# Changing a nanobody against UPF0122 protein GCW_01005

The target is UPF0122 protein GCW_01005 from Mycoplasmatota, possibly a single domain of it: MIMKKQVISFEQWNLLNELFSYYHKLLSDKIKLYLEEFLINNLSYNEIATNYQISKYAVYDQIQKGIEQLKNYEQLLLLNQLSKQRLKLYEQISDPNLKQALLIIEQK

The starting binder is a nanobody (VHH): QLQLVESGGGLVQAGGSMRLSCAASGSITNYLYGWHRQAPGKQRELVAAIKSGNPRYDDSVKGRFTISRDNTKNTVYLQMNSLKVEDTAVYYCARLFPLSGILKYWGQGTQVTVSS

Modelled complex:
Amino acid sequence: MIMKKQVISFEQWNLLNELFSYYHKLLSDKIKLYLEEFLINNLSYNEIATNYQISKYAVYDQIQKGIEQLKNYEQLLLLNQLSKQRLKLYEQISDPNLKQALLIIEQK
Amino acid sequence: QLQLVESGGGLVQAGGSMRLSCAASGSITNYLYGWHRQAPGKQRELVAAIKSGNPRYDDSVKGRFTISRDNTKNTVYLQMNSLKVEDTAVYYCARLFPLSGILKYWGQGTQVTVSS
């Protein structure tokens, strides 16, 4: 079977980075490693494959498994979705000191 | 506490160019930075991001916008060419996806208005 080159849209890439920030500690070390290179370090599948001296297909397989795990965690835990709802409400706050205090709490 | 200050916005004719700057209060090295925009009545959307590797762009701006940075000045840039009326928005710089949580840091934004 010829493995099709998968292009992740910019919106999907951004969403996956958000999910990774919440759930990376739940991933296996290998999946976390390749996802970190792809999402945080913005490397292509080819660059990751070259850097780790493995096939592009092996990189793709691990990244897809990681993406599915991230989506499953978000479906169960909703951490990203609920954070987006809170941040949208914070934009309605006119008092800059209160707004900043709430943003600091979000960091904890 | 990281502070980000956007500048460089203003009024520009369609087809024109503009360069936005984002000054960070601390080192930008090793962090993922991006530019978001928010048009009136719309949700904020990420249009460009950069760290190591290739920069990434939303399809609506690819080929027209270039994100870059100067680590010695702790500054991130957005060069916008071939501007369209649809690019009219408040543009925000942000540090994206810190590993310690959901935090995004962003500034107050800079208005870009593209007139026909």
């Amino acid at each position: 079977m010829i493995m099709k080159k998968q292009v992740i849209s910019f919106e999907q890439w951004n969403l996956l980075n958000e999910l990774f920030s919440y759930y990376h500690k739940l991933l296996s070390d290998k999946i976390k490693l390749y996802l970190e290179e792809f999402l945080i370090n913005n490397l292509s599948y080819n660059e990751i494959a070259t850097n780790y001296q493995i096939s592009k297909y092996a990189v793709y397989d691990q990244i897809q498994k990681g993406i599915e795990q991230l989506k499953n965690y978000e479906q169960l835990l909703l951490l990203n979705q609920l954070s987006k709802q809170r941040l949208k409400l914070y934009e309605q706050i006119s008092d800059p000191n209160l707004k900043q205090a709430l943003l600091i709490i979000e960091q904890k | 506490q990281l502070q980000l200050v956007e500048s460089g916005g203003g009024l520009v004719q369609a087809g024109g160019s503009m360069r936005l700057s984002c000054a960070a209060s601390g080192s930008i090295t090793n962090y993922l930075y991006g530019w978001h925009r928010q048009a009136p009545g719309k949700q904020r959307e990420l249009v460009a991001a950069i760290k190591s590797g290739n920069p990434r762009y939303d399809d609506s701006v690819k080929g027209r916008f270039t994100i870059s940075r100067d680590n010695t000045k702790n500054t991130v840039y957005l060069q916008m060419n071939s501007l369209k009326v649809e690019d009219t928005a408040v543009y925000y710089c942000a540090r994206l996806f810190p590993l310690s949580g959901i935090l995004k840091y962003w500034g107050q934004g800079t208005q870009v208005t593209v007139s026909s």

The site is mostly helical. It offers aromatic and aliphatic side chains, such as Phe10, Trp13, Phe20 and Ile40, among polar ones such as Asn17, Glu18 and Asn41, while Asn42 and Gln107 lie in loops. Numbering is sequential along each chain and follows no antibody scheme.

All structures and binding effects here are computed, not measured. Each variant is built on the best design so far and compared with it. The starting nanobody cannot be placed reliably on the target, so what its residues touch is unknown.

## Lys104Ser

The first change replaces a long, positively charged CDR3 side chain with a small hydroxyl-bearing one. Predicted affinity is about the same, and the starting design stays. Ser104 makes no consistent contact with the target, which may be why it adds nothing.

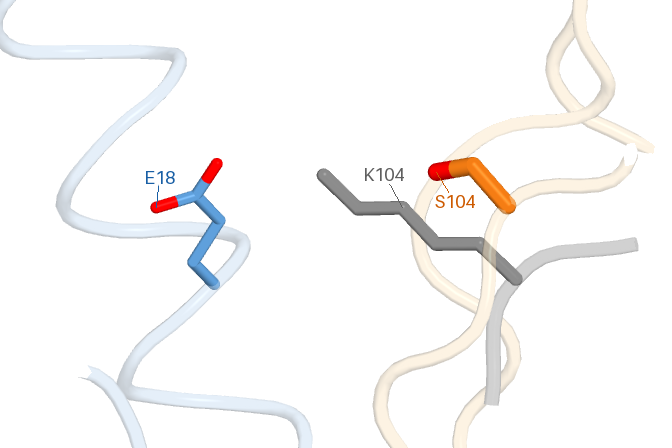
Lys104Ser is shown with the old side chain in gray, the new one in orange and target Glu18 in blue. These views use one predicted model apiece and draw its polar contacts as dashes; the description keeps to bonds found in a majority of the models.

## Arg56Leu

In CDR2, arginine gives way to a shorter, purely hydrophobic residue. The variant is expected to be a weaker binder and is set aside. Its placement is uncertain too, so the loss of arginine's reach, charge or hydrogen bonding is only a possible cause.

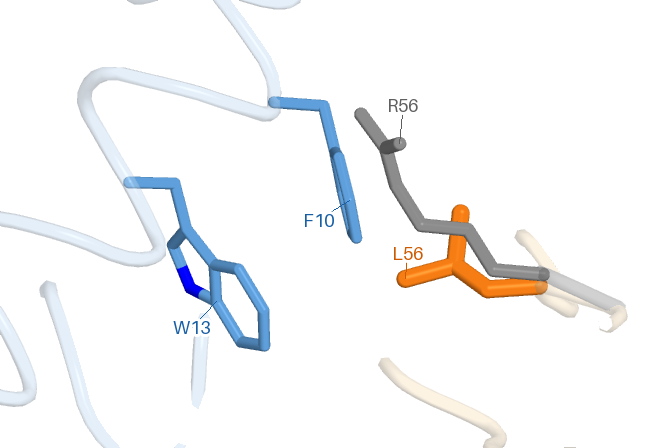
An overlay shows Arg56Leu beside target Phe10 and Trp13.

## Gly101Ala

This change adds a methyl group in CDR3 and restricts the backbone. The calculation has no real preference, so glycine remains. No dependable binding geometry emerges to explain the result.

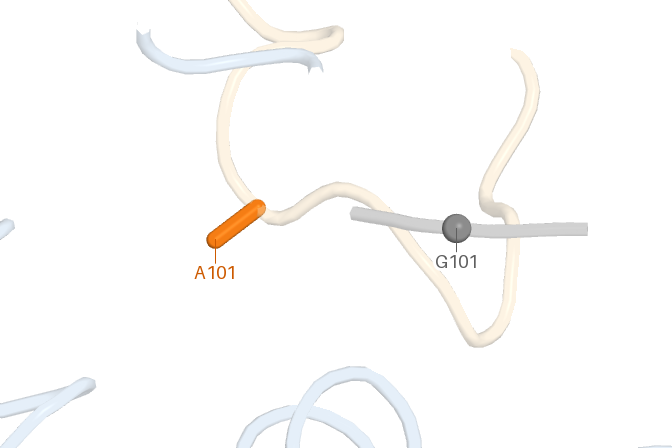
An overlay shows Gly101Ala, with no target residue near enough to draw.

## Ile102Ala

The next CDR3 residue loses most of its hydrophobic side chain. Binding is predicted to be essentially unchanged, and the change is not kept. Ala102 rests against target Tyr22, a contact that seems to bring no net advantage.

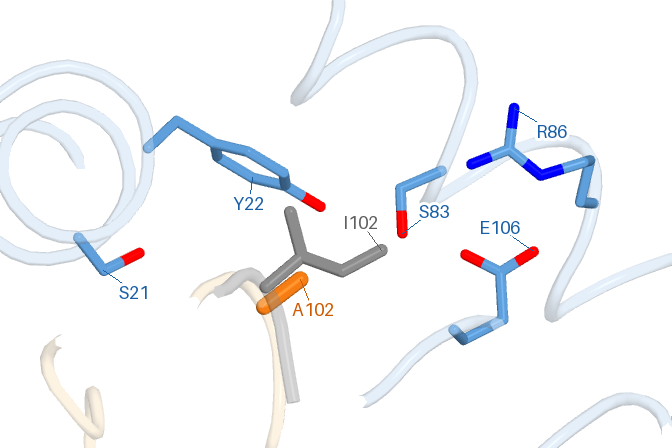
Ile102Ala is drawn with target Ser21, Tyr22, Ser83, Arg86 and Glu106.

## Arg56Thr and Leu103Phe

A short polar residue enters CDR2 while an aromatic ring enters CDR3. Together they are expected to reduce affinity, and both are dropped. The variant has no reliable placement. Losing Arg56 is a plausible cause, given the leucine result, but Phe103 may contribute.

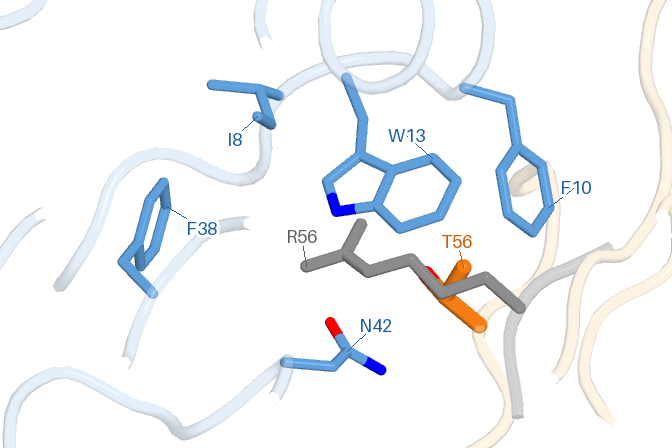
Arg56Thr appears among target Ile8, Phe10, Trp13, Phe38 and Asn42.

## Gly53Glu and Phe97Trp

This pair adds a negative charge to CDR2 and enlarges an aromatic residue in CDR3. The variant is predicted to bind about as well as the starting design, which is retained. Its contacts remain uncertain, and the changes could be either individually neutral or mutually offsetting.

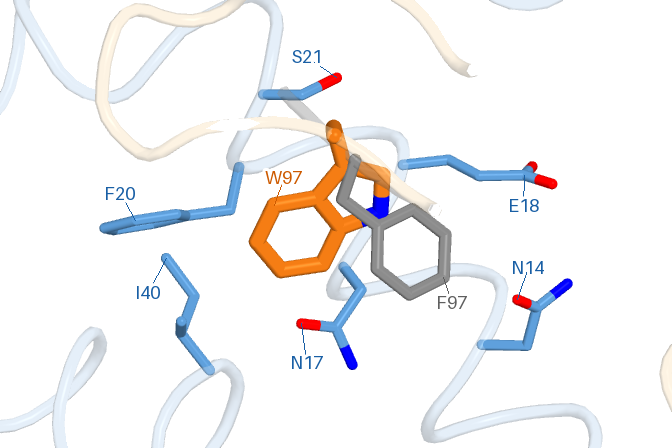
Phe97Trp is shown with target Asn14, Asn17, Glu18, Phe20, Ser21 and Ile40.

## Arg56Lys and Tyr57Ala

Within CDR2, one positive residue replaces another, and its neighbor loses a ring. Expected affinity holds roughly level, and neither change is adopted. Lys56 lies against target Phe10, Trp13 and Asn42 and hydrogen-bonds to Asn42. A long chain ending in a charged donor can probably do much of what arginine does.

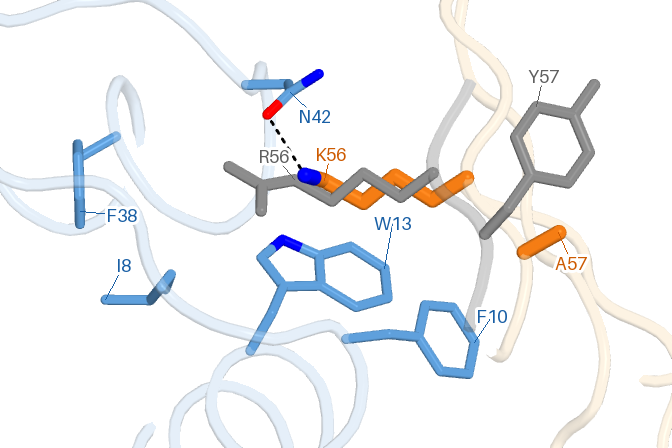
Arg56Lys and Tyr57Ala are drawn with target Ile8, Phe10, Trp13, Phe38 and Asn42.

## Ser52Gln and Leu99Ile

A polar CDR2 side chain grows longer, and a CDR3 leucine becomes its beta-branched isomer. The calculation neither favors nor disfavors the pair, so the starting design stands. Gln52 finds no lasting partner and Ile99 only grazes target His24, suggesting that neither adds much interface.

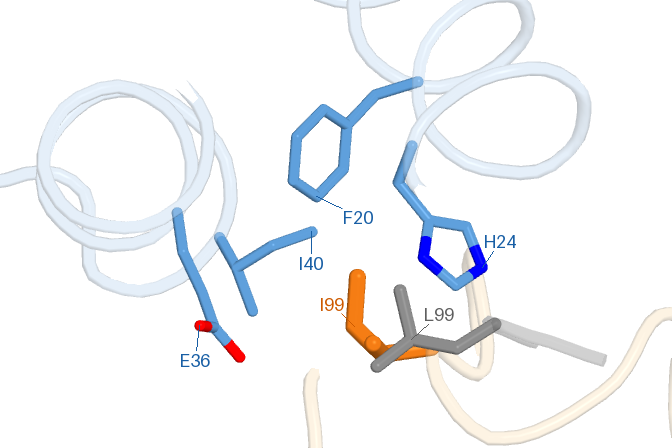
Leu99Ile appears with target Phe20, His24, Glu36 and Ile40.

## Arg56Ser and Leu103Phe

Serine now takes position 56 in CDR2, again alongside phenylalanine in CDR3. This variant is predicted to bind more weakly and is discarded. It cannot be positioned with confidence, but the result fits a preference for a long, positive residue at 56. The effect of Phe103 remains unresolved.

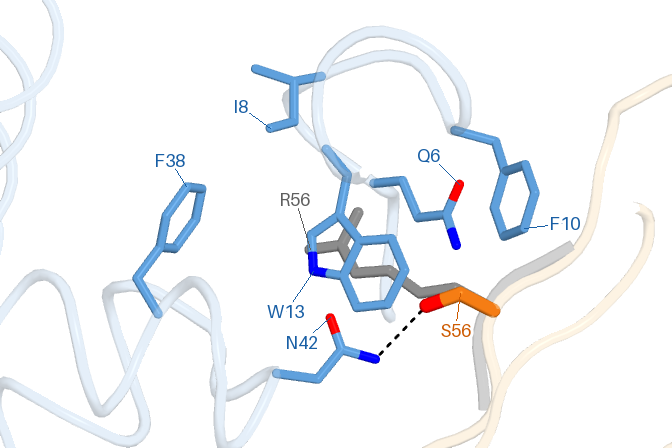
Arg56Ser is shown with target residues including Phe10, Trp13, Phe38 and Asn42.

## Ser52Gly and Phe97Arg

CDR2 loses a small side chain, and CDR3 trades a ring for a positive charge. The combination is disfavored by the calculation and left behind. With no trustworthy contacts to inspect, either added flexibility or lost aromatic surface could be responsible.

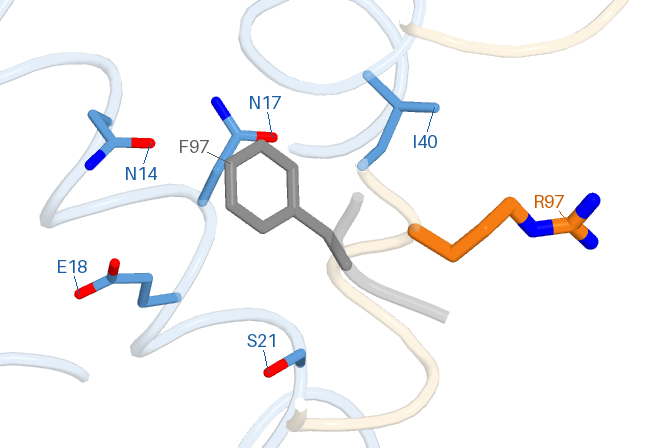
Phe97Arg is drawn with target Asn14, Asn17, Glu18, Ser21 and Ile40.

## Asn54Phe

A small amide in CDR2 becomes an aromatic ring. The variant is expected to be a far stronger binder and becomes the best design so far. The nanobody now has a credible placement, with Phe54 against target Asn42. The broad ring may help seat CDR2 on this target loop, although that contact hardly explains so large a gain by itself.

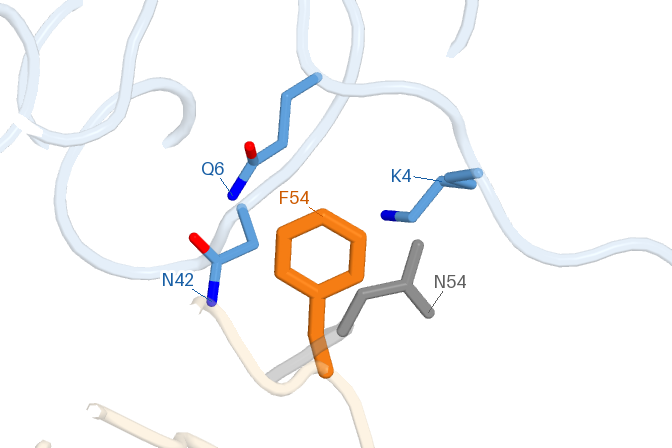
Asn54Phe appears with target Lys4, Gln6 and Asn42.

## Ala49Val and Lys51Tyr

Both changes add bulk to CDR2. In the Phe54 design, Ala49 sits against target Trp13, while Lys51 contacts target Ile40 and hydrogen-bonds to Asn41. The pair is expected to reduce affinity sharply and is rejected. The defined binding geometry is lost. Valine may crowd Trp13, or tyrosine may fail to replace lysine's hydrogen bond.

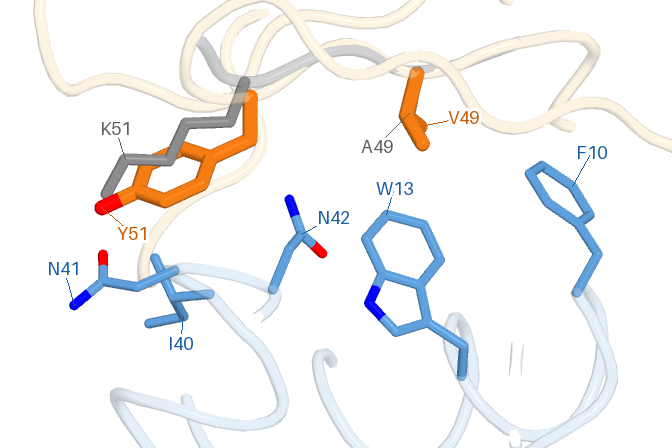
An overlay shows Ala49Val and Lys51Tyr with target Phe10, Trp13, Ile40, Asn41 and Asn42.

## Leu103Ser

The binder's Leu103, in CDR3, leans on target Gln107. With serine there, the nanobody is predicted to bind much more weakly, so leucine stays. The variant no longer settles convincingly on the target. Leucine's nonpolar bulk probably supports the contact, the shape of CDR3, or both.

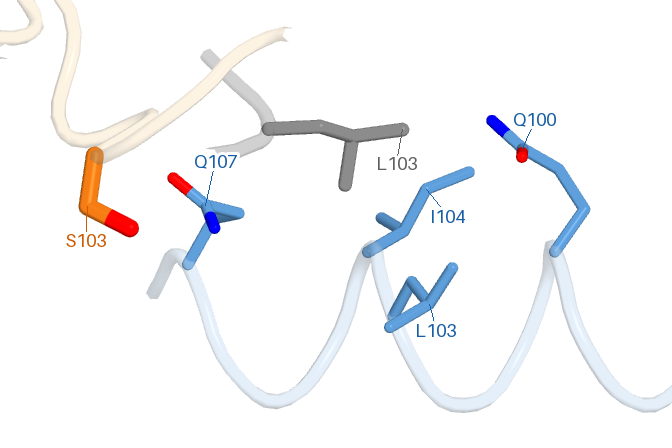
An overlay shows the binder's Leu103Ser with the target's Gln100, Leu103, Ile104 and Gln107.

## Tyr57Gln

Tyr57 in CDR2, which only brushes target Phe10, becomes a flexible amide. A weaker binder is expected, and tyrosine is retained. Gln57 touches Phe10 just as lightly, but the nanobody shifts and its Lys104 comes against target Gln107. The local contact does not explain the loss. The effect may be indirect, and since alanine was tolerated alongside Arg56Lys, it may depend on context.

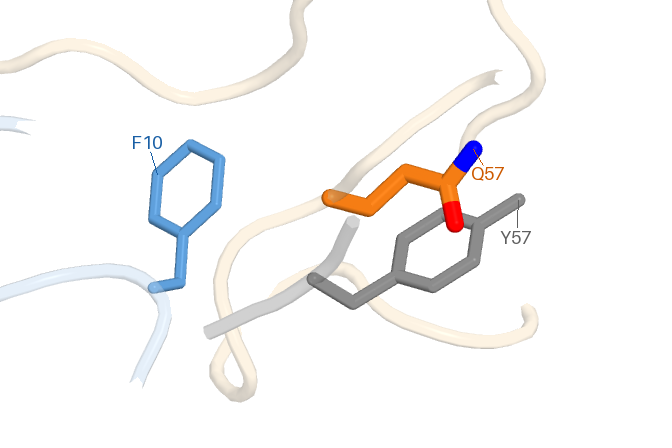
Tyr57Gln is drawn beside target Phe10.

## Tyr57Met and Phe97Arg

Methionine replaces Tyr57 at the edge of target Phe10, and arginine replaces the CDR3 ring that lies against target Trp13, Asn17 and Glu18. The calculation strongly disfavors this variant, and neither change is kept. Its position on the target becomes uncertain. Both variants containing Arg97 lose ground, whereas the one with Trp97 does not. This suggests an aromatic preference, although position 97 is never changed alone.

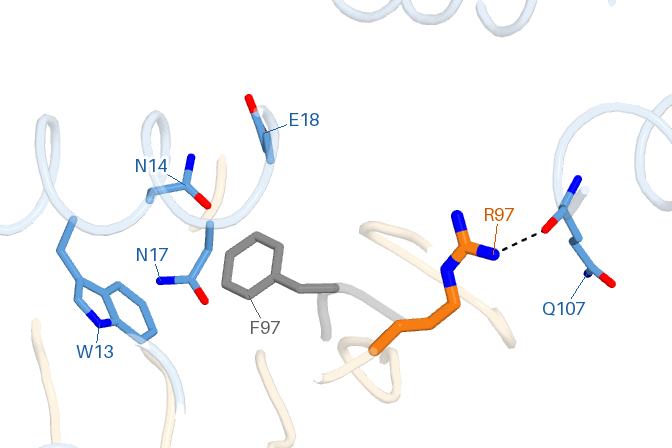
Phe97Arg appears with target Trp13, Asn14, Asn17, Glu18 and Gln107.

## Gly53Asp and Tyr105Ser

CDR2 gains a carboxylate and CDR3 loses a ring, at positions that have no persistent contact with the target. The pair is expected to enhance affinity, and both changes join Phe54 in the best design so far. Neither new residue engages the target steadily, so contacts do not explain the gain. Loop conformation or overall charge may matter, and neither change can be credited separately.

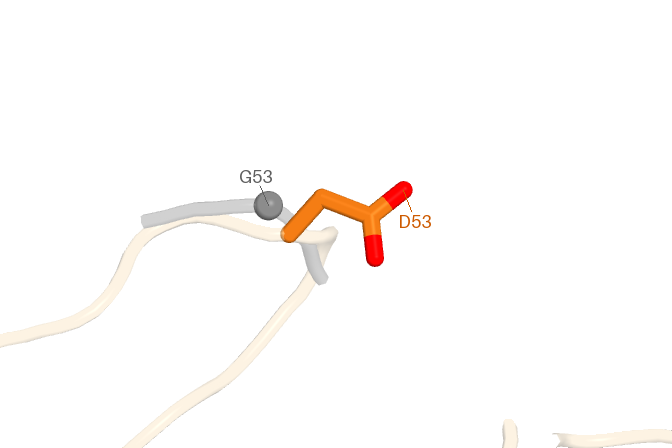
Gly53Asp is shown with no target residue near enough to draw.

## Arg56Trp

Arg56 in CDR2 lies against target Phe10 and Trp13 and hydrogen-bonds to Asn42. Replacing it with tryptophan gives a variant predicted to bind far more weakly, so arginine remains. No reliable placement survives. Arginine can lay a flexible, positively charged chain against aromatic rings while reaching a polar partner, which a rigid indole probably cannot do here. That reading also fits the leucine, threonine, serine and lysine variants.

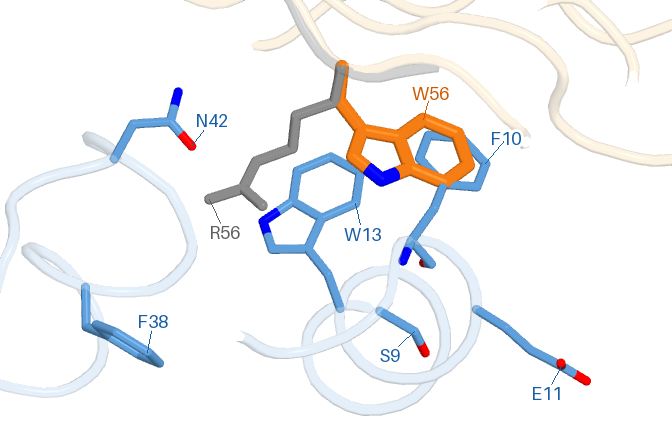
An overlay shows Arg56Trp with target residues including Phe10, Trp13, Phe38 and Asn42.

## Lys104Thr

Lys104 in CDR3, which rests against target Gln107 in the best design so far, becomes a short, beta-branched residue. The variant is predicted to bind more tightly, and the change is kept. Thr104 is linked to Gln107 by a backbone hydrogen bond. Its branching may hold the main chain in a suitable shape. Serine brought no gain in the starting design, so removing the charge may not suffice, though the two backgrounds differ.

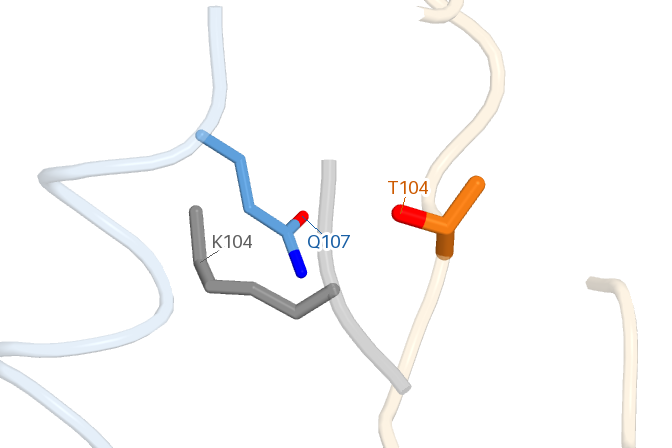
An overlay shows Lys104Thr beside target Gln107.

## The resulting design and what the target wants

The best design overall carries Gly53Asp, Asn54Phe, Lys104Thr and Tyr105Ser: QLQLVESGGGLVQAGGSMRLSCAASGSITNYLYGWHRQAPGKQRELVAAIKSDFPRYDDSVKGRFTISRDNTKNTVYLQMNSLKVEDTAVYYCARLFPLSGILTSWGQGTQVTVSS

It is expected to be a far stronger binder than the starting nanobody, with moderate confidence in the modelled interface.

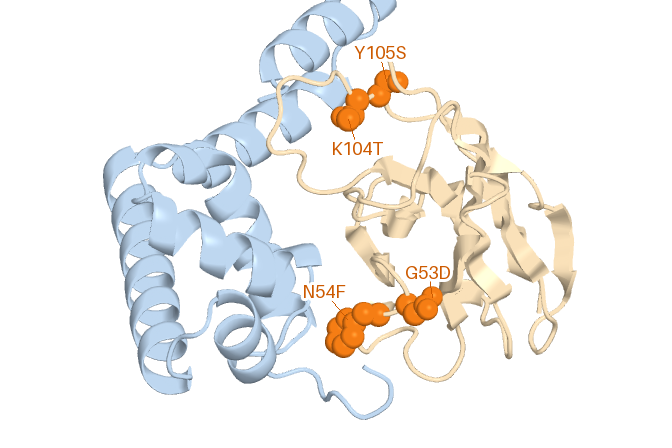
The whole complex shows the target in pale blue, the binder in pale orange and the side chains that differ from the start as orange spheres.

In the model, CDR2 and CDR3 carry most of the interface. Target Trp13 is met by binder Leu32, Ala49, Arg56 and Phe97, and target Phe10 by binder Leu46, Arg56 and Asp58. Binder Leu99 covers target Phe20, Ser21, His24 and Glu36. From the framework, Gln38 hydrogen-bonds to target Glu91 and Gln43 touches target Lys88.

In CDR2, the predictions favor phenylalanine at 54 and a long, positive hydrogen-bond donor at 56, both meeting target Asn42, and they prefer tyrosine to glutamine at 57. In CDR3, they favor leucine at 103 and threonine at 104, near target Gln107. Paired changes give less direct support to a small residue at 49, lysine at 51, an aromatic ring at 97, and Asp53 together with Ser105.

The predictions argue against short or uncharged replacements for Arg56, serine at 103, combined enlargement of 49 and 51, and probably arginine at 97.